# Reading an antibody interface on Cas2

An isoleucine sits among the charged side chains of a helix on the CRISPR-associated endoribonuclease Cas2. This helix, with nearby helical, strand and loop residues, is the target site for an antibody Fv. All effects described here come from scoring the interface in computed structures, so neither structures nor outcomes are measured.

Target sequence: MKNYNFAYVFYDIGDKESEVGKRRVTKVFKICKKYFLHHQKSVFKGEITPANFIKFESEIKKVTDKNLDTITILRLFRQTDVKEIIIGENDSDKIFL

Starting Fv: VH: QVQLQESGPGLVKPSETLSLTCTVSGFKDEDFNYHWVRQAPGKGLEWLGVIVDDGIAAYNTPFTSRLTISVDTSKNQFSLKLSSVTAADTAVYYCARNDPSDNWHWGQGTLVTVSS VL: EIVLTQSPDFQSVTPKEKVTITCRASQSVSNYLHWYQQKPDQSPKLLIKHISTLMSGIPSRFSGSGSGTDFTLTINSLEAEDAATYYCQQNLQLPITFGQGTKLEIK

A model of the two together, with the target as the first chain:
């Protein structure tokens, strides 16, 4: 069993102008915030246990539309497996549409 | 109050399948992982596996060929089947759950004896 | 697999004394280290999560400390009802693992 203890989550929700799309944006944001730290716009990251990741993925699948939404998850063994470079200020608490 | 209750036969013959069910009040709630853990008499705790409500499971390596964990959300239950049992599988079996913040709750446990 | 090794395996203690139980991990478990109390014929009870967070309803005489690979459970003034077996648990990695246990008895 591979133990990936860190992840970056990127999402792009389609049909964001409709009420249904707006609700999906809100739901995805709330689920991500339960498991990860808001990094910027529609990007979350953080340490996560394998069991919690299984549940996170399950929750995301229940609220997203596979035809309209794209969720990309980069899984790492640990945070130090990537060199992160940030240029500019980070507004991590804003919902990205 | 959330409660977990194990049920199933307390006696299983060698080479047969051990089958247990955990009934959970409020099982359909969204944030939990469900586990099976066992404890041989006078011994420590051994994690067997985890399942989430959509049926995705992960197993401890020694059990991958013999163990199946399943879930039935309509009955608020998750289950364990351990095939080809021997006396070494005699233990108290616990079901347990955790949330994302690592709050853990355990059932009362049920003793399963493997004996002729 | 992360092995947790507790010390001591057994301790007989006079009431009101301080008890220290250690848990050493074979590799770092970050803060995903928890302590349980188990009395005879009972299920494990979570005392402390994430090294040092005392669970609701657990007496303040219990505390946890440590980091990385070395962790300690402390009972500051032992009460008779504290006679039990104590386990550490990590859930950073699967398989989830437990220490072998430390049995406390009252003299």
């Amino acid at each position: 069993m591979k133990n990936y203890n860190f992840a970056y989550v990127f999402y792009d929700i389609g049909d964001k102008e409709s009420e249904v799309g707006k609700r999906r944006v809100t739901k995805v944001f709330k689920i991500c915030k339960k498991y990860f730290l808001h990094h910027q716009k529609s990007v979350f990251k953080g340490e996560i246990t394998p069991a919690n990741f299984i549940k996170f993925e399950s929750e995301i699948k229940k609220v997203t539309d596979k035809n309209l939404d794209t969720i990309t998850i980069l899984r790492l063994f640990r945070q130090t497996d990537v060199k992160e470079i940030i240029i500019g200020e980070n507004d991590s608490d804003k919902i990205f549409l | 109050q959330v409660q977990l209750q194990e049920s199933g036969p307390g006696l299983v013959k060698p080479s047969e399948t051990l089958s247990l069910t955990c009934t959970v009040s409020g099982f359909k709630d969204e944030d939990f992982n469900y586990h099976w853990v066992r404890q041989a008499p006078g011994k420590g705790l051994e994690w067997l596996g985890v399942i989430v409500d959509d049926g995705i499971a992960a197993y401890n390596t020694p059990f991958t060929s013999r163990l199946t964990i399943s879930v039935d959300t309509s009955k608020n239950q998750f289950s364990l089947k351990l095939s080809s049992v021997t006396a070494a599988d005699t233990a108290v079996y616990y079901c347990a759950r955790n949330d994302p913040s690592d709050n853990w709750h355990w059932g009362q446990g049920t003793l399963v004896t493997v004996s002729s | 697999e992360i092995v947790l090794t507790q010390s001591p395996d057994f301790q007989s203690v006079t009431p009101k004394e301080k008890v220290t139980i250690t848990c050493r991990a074979s590799q770092s478990v970050s803060n995903y280290l928890h302590w349980y109390q188990q009395k005879p014929d009972q299920s494990p009870k979570l005392l402390i999560k994430h090294i040092s967070t005392l669970m609701s309803g657990i007496p303040s005489r219990f505390s946890g400390s440590g980091s990385g690979t070395d962790f300690t459970l402390t009972i500051n003034s032992l009460e008779a009802e504290d006679a039990a077996t104590y386990y550490c648990q990590q859930n950073l990695q699967l398989p989830i693992t437990f220490g072998q246990g430390t049995k406390l008895e009252i003299k």

Numbering is sequential along each chain. Antibody residues are marked heavy or light, and unmarked residues belong to Cas2. Each mutant is made from, and compared with, the parent sequence, meaning the best design so far.

## CDR-H1 and CDR-H2 around K55

Following heavy E30I+D53E, Cas2 is predicted to be bound worse than by the parent sequence. In the parent, heavy E30 grazes K55 and E59, while heavy D53 forms a salt bridge with K55. The mutant cannot be placed reliably, and neither mutation can be blamed alone.

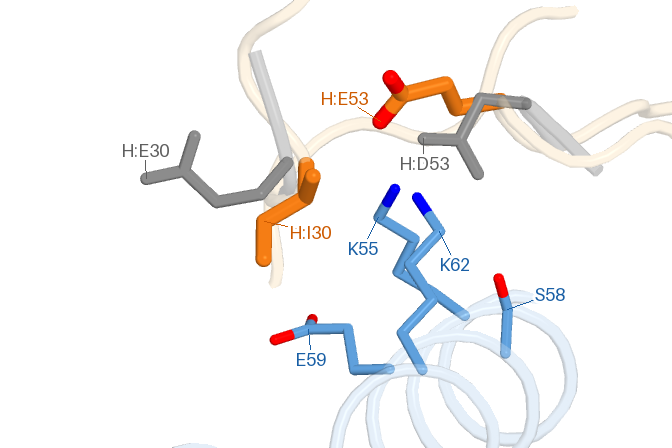
Heavy E30I+D53E near K55, S58, E59 and K62, with old side chains gray, new ones orange and target residues blue. The close-ups each come from a single predicted structure, whose polar contacts are dashed; the description keeps to bonds found in a majority of the models.

For heavy F32Y, the model returns essentially unaltered binding. Either ring only brushes K55, so the added hydroxyl seems to have little to work with. Phenylalanine stays.

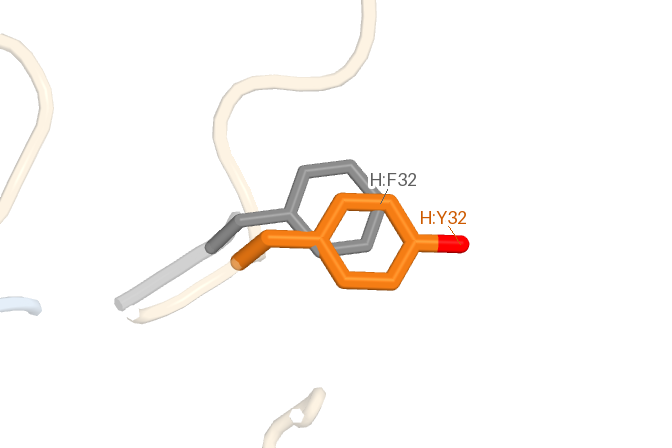
Heavy F32Y, with no target residue close enough to draw.

## The CDR3 loops

Swapping in light L92F is expected to make the antibody a stronger binder. Leucine rests against N5 and makes a backbone hydrogen bond to it. Phenylalanine keeps both contacts and also reaches E47, although heavy A58 loses its packing against M1. The broad ring probably covers these strand residues better, and the mutation is carried forward.

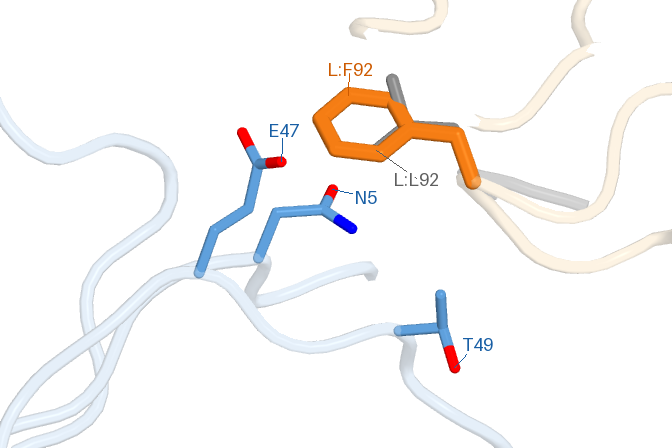
Light L92F beside N5, E47 and T49.

The sequence containing heavy D99F binds more loosely in the model and is set aside. Aspartate only skims N52, whereas phenylalanine lies against K34, Y35, N52 and K55. Heavy V52 gains a backbone hydrogen bond to K55, but heavy D53 trades its K55 salt bridge for a hydrogen bond to S58, heavy D54 loses its own bond to S58, and heavy N33 stops packing against A51. The new packing apparently fails to repay these losses.

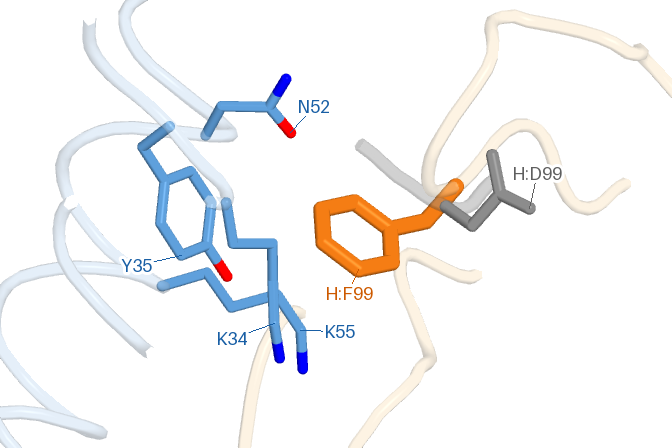
Heavy D99F among K34, Y35, N52 and K55.

## CDR-H2 at the helix and CDR-L3 at the strands

The antibody with heavy V52W is a far weaker predicted binder than the parent sequence. Valine nestles against I54 and K55, while the tryptophan mutant has no dependable pose. The indole may simply be too large for this space.

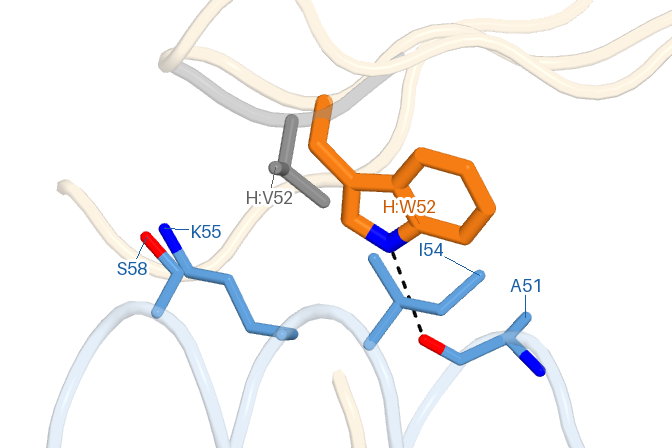
Heavy V52W facing A51, I54, K55 and S58.

In the computational screen, heavy V52E + light F92T is predicted to weaken binding greatly. The pair replaces both the valine against I54 and K55 and the ring against N5 and E47, and the resulting pose is uncertain. Burying a charge and shrinking a packing surface could each be costly, but this mutant cannot separate them.

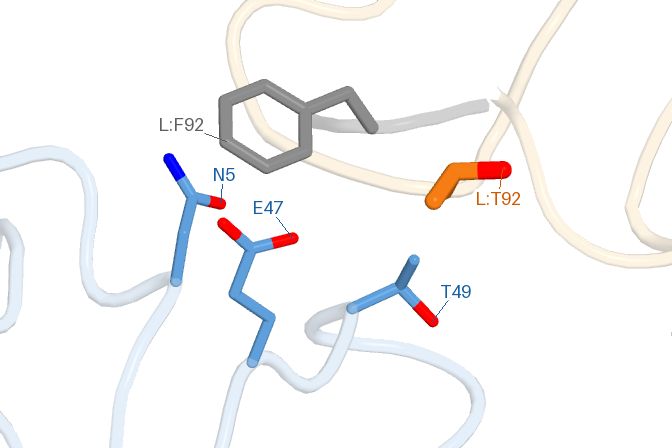
Light F92T near N5, E47 and T49.

Following heavy D53W + light Q93H, the target is expected to be bound far worse. Histidine preserves glutamine's packing against N3 and hydrogen bond to N5. Tryptophan, however, finds no stable partner where heavy D53 pairs with both K55 and K62, although heavy E30 picks up a bridge to K62. The lost charge pairing is the likelier cause, but it is not isolated.

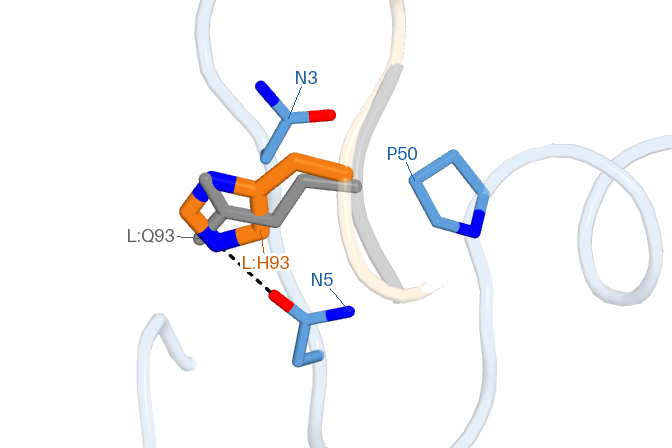
Light Q93H with N3, N5 and P50.

For light F92Q, the model reports severely impaired binding. Glutamine retains the N5 contacts but no longer covers E47. Light Y32 also loses E47, light Q93 its hydrogen bond to N5, and heavy P100 its contact with K34, while heavy N98 gains a hydrogen bond to N52. The ring may therefore help to seat its neighbours.

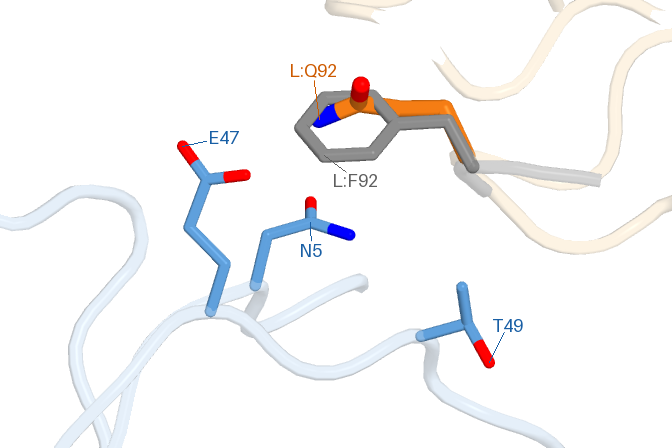
Light F92Q next to N5, E47 and T49.

Swapping in heavy V52Q is predicted to leave a much weaker binder. Valine's fit against I54 and K55 again gives way to an unresolved pose. Taken with the tryptophan and glutamate variants, this suggests a spot suited to a compact, nonpolar side chain.

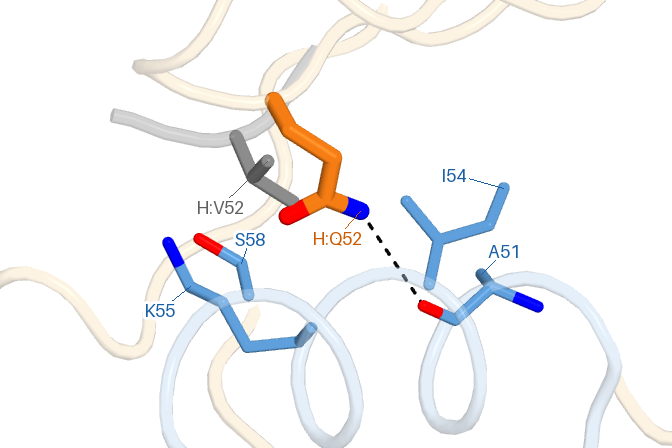
Heavy V52Q opposite A51, I54, K55 and S58.

The sequence containing light Q93N is computed to bind more loosely. The shorter amide still lies against N3 and hydrogen-bonds to N5, so the local contacts do not explain the decline. The one loss is elsewhere, between heavy P100 and K34. The parent sequence still carries only light L92F.

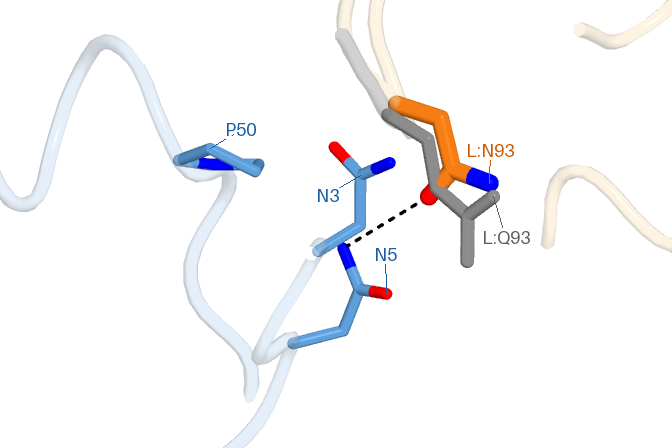
Light Q93N beside N3, N5 and P50.

## The stretch from E47 to K55

With heavy N33F, the antibody is a far weaker predicted binder than its parent. This CDR-H1 asparagine touches A51 and hydrogen-bonds to both the A51 backbone and N52. Phenylalanine presses against A51, N52 and K55 but can make neither bond. Heavy P100 also loses K34 and light Y32 loses E47, suggesting that the bulky ring shifts the wider interface.

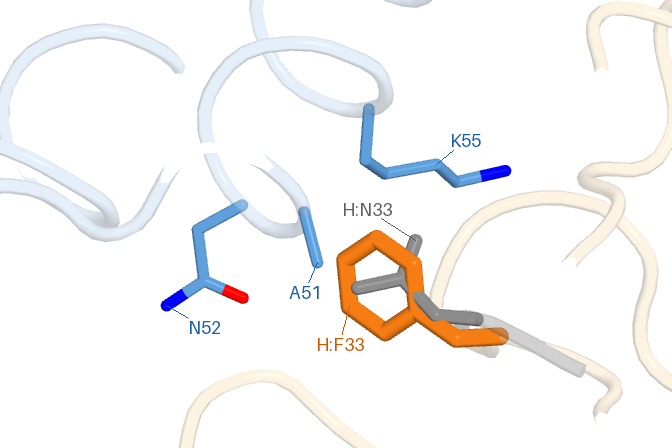
Heavy N33F against A51, N52 and K55.

The screen predicts that light F92Y leaves binding about the same. Tyrosine reproduces the backbone hydrogen bond to N5 and the packing against N5 and E47, so the ring seems to be what counts. The parent sequence is retained.

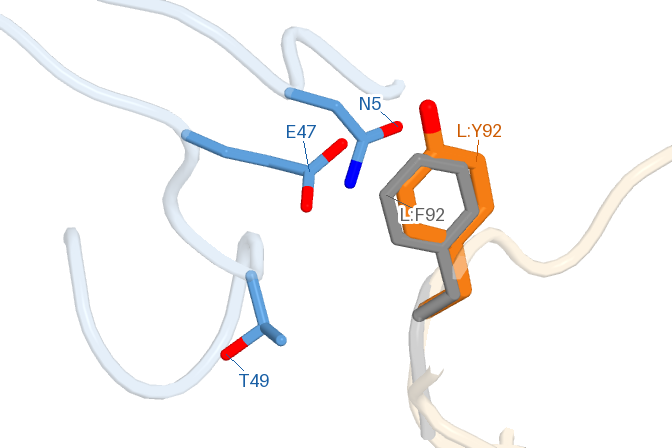
Light F92Y alongside N5, E47 and T49.

Following light L94F, Cas2 is predicted to be bound better than by the parent sequence. Leucine contacts M1 and P50. Phenylalanine extends that coverage to A51 and I54 while preserving the backbone hydrogen bond to N3. These four nonpolar side chains form a patch that a larger hydrophobic group plausibly fills more completely. This mutant becomes the parent sequence.

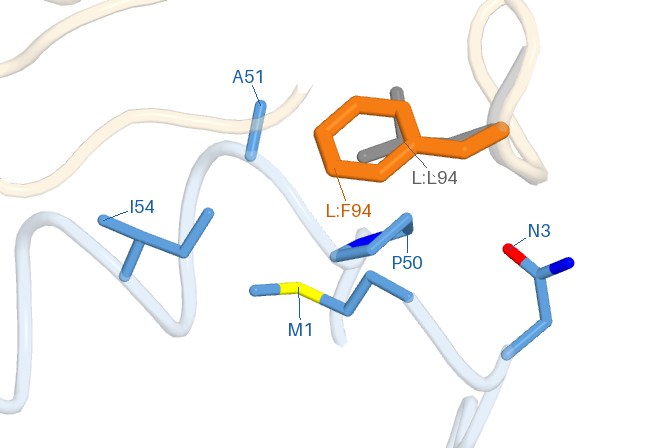
Light L94F among M1, N3, P50, A51 and I54.

## Contacts at S58 and N5

The model's verdict on heavy D54N is sharply impaired binding. The CDR-H2 aspartate hydrogen-bonds to S58, whereas asparagine holds no lasting contact. Heavy D31 also stops packing against K34, and heavy N33 loses its A51 packing and N52 hydrogen bond. Since the two side chains are similar in size, the carboxylate, a better hydrogen-bond acceptor, probably helps hold the heavy loops in place.

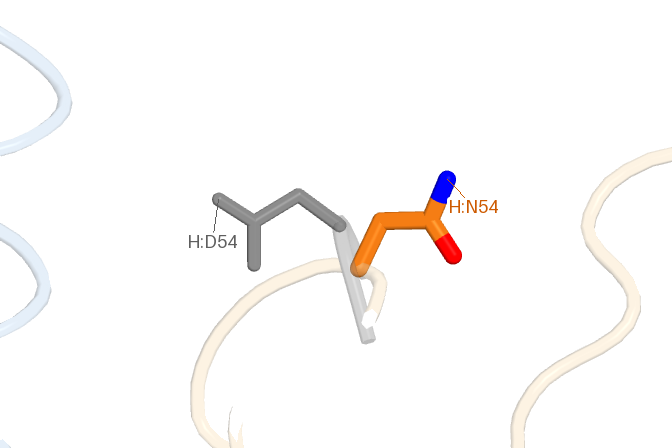
Heavy D54N, with the old binder laid onto the new pose and no target residue near enough to draw.

Swapping in light F92Y, now alongside light F94, is expected to give a comparably good binder. The contacts with N5 and E47 are again unchanged, and phenylalanine is kept.

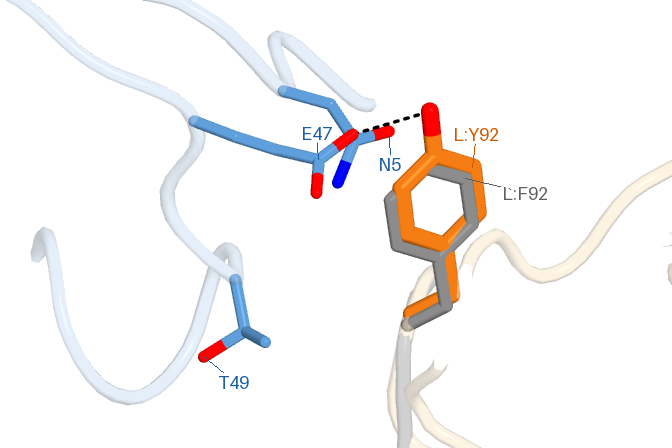
Light F92Y shown with N5, E47 and T49.

## The heavy chain around A51 and N52

The sequence containing heavy N98T binds more tightly in the model and becomes the parent. The CDR-H3 asparagine has only marginal contact with N52, threonine has no consistent target contact, and heavy N33 loses its hydrogen bond to N52. These contacts do not explain the gain, though a beta-branched residue might favor a useful loop shape.

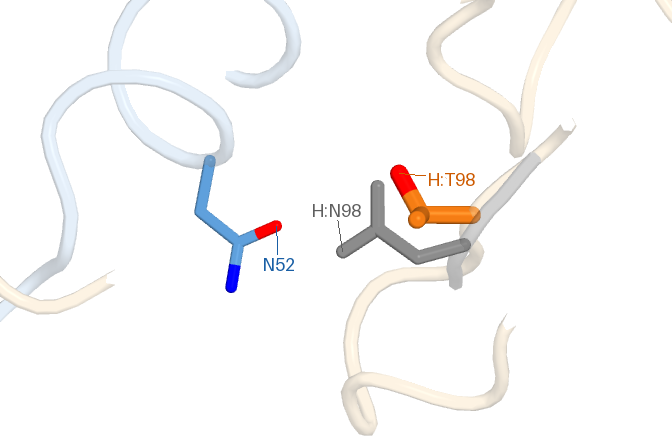
Heavy N98T near N52.

With heavy N33L+I56S, the antibody is a stronger predicted binder than the parent sequence, and both mutations are kept. Leucine gives up asparagine's hydrogen bond to the A51 backbone but packs against K55 as well as A51. Serine retains only a glancing contact with I54, where isoleucine packed. Leucine may fit against the lysine's hydrocarbon stem without the bulk of phenylalanine, but neither mutation can take the credit alone.

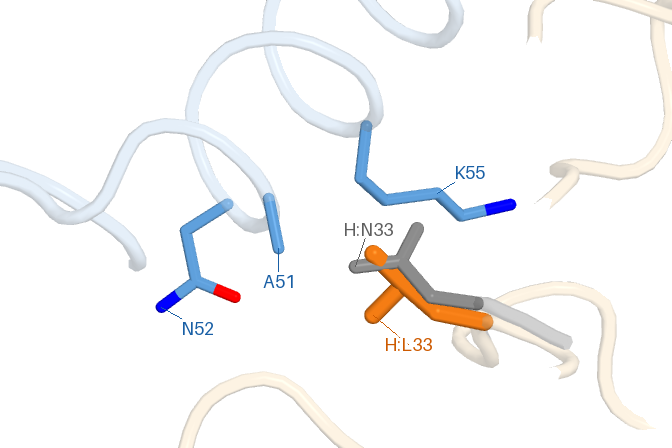
Heavy N33L beside A51, N52 and K55.

## The whole interface

The best design combines heavy N33L+I56S+N98T with light L92F+L94F. It is predicted to bind far better than the starting Fv, and its interface is modelled with confidence.

Final Fv: VH: QVQLQESGPGLVKPSETLSLTCTVSGFKDEDFLYHWVRQAPGKGLEWLGVIVDDGSAAYNTPFTSRLTISVDTSKNQFSLKLSSVTAADTAVYYCARTDPSDNWHWGQGTLVTVSS VL: EIVLTQSPDFQSVTPKEKVTITCRASQSVSNYLHWYQQKPDQSPKLLIKHISTLMSGIPSRFSGSGSGTDFTLTINSLEAEDAATYYCQQNFQFPITFGQGTKLEIK

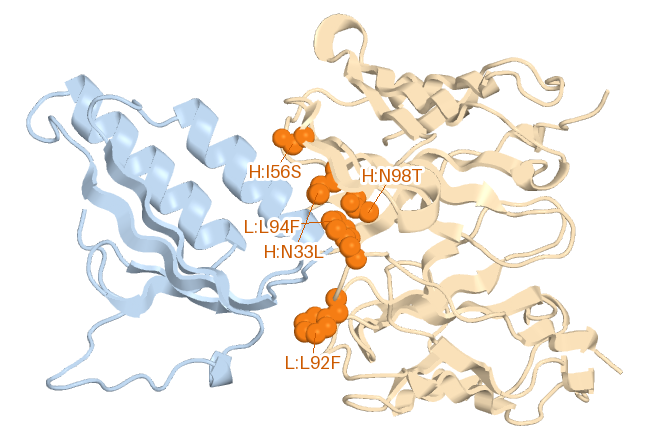
The final complex, with Cas2 pale blue, the antibody pale orange and side chains that differ from the start as orange spheres.

On the light chain, the predictions favor two aromatic rings: phenylalanine or tyrosine at light 92 over N5 and E47, and phenylalanine at light 94 on the patch of M1, P50, A51 and I54. Between them, light 93 does better with glutamine than with asparagine.

On the heavy chain, they favor compact packing with acids alongside. Heavy V52 sits against I54 and K55, heavy D53 pairs with K55 and K62, and heavy D54 hydrogen-bonds to S58. Threonine is preferred to asparagine at heavy 98, while leucine at heavy 33 and serine at heavy 56 are supported only as a pair. Heavy D31 and heavy P100 reach K34 and Y35, and light S30 and light Y32 meet E47, but no mutant tests these positions.

The predictions argue against bulky or polar residues at heavy 52, phenylalanine at heavy 33 or heavy 99, removing the CDR-H2 aspartates, and giving up the ring at light 92. Extra packing appears to help on this target when it leaves the neighbouring salt bridges and most other contacts in place.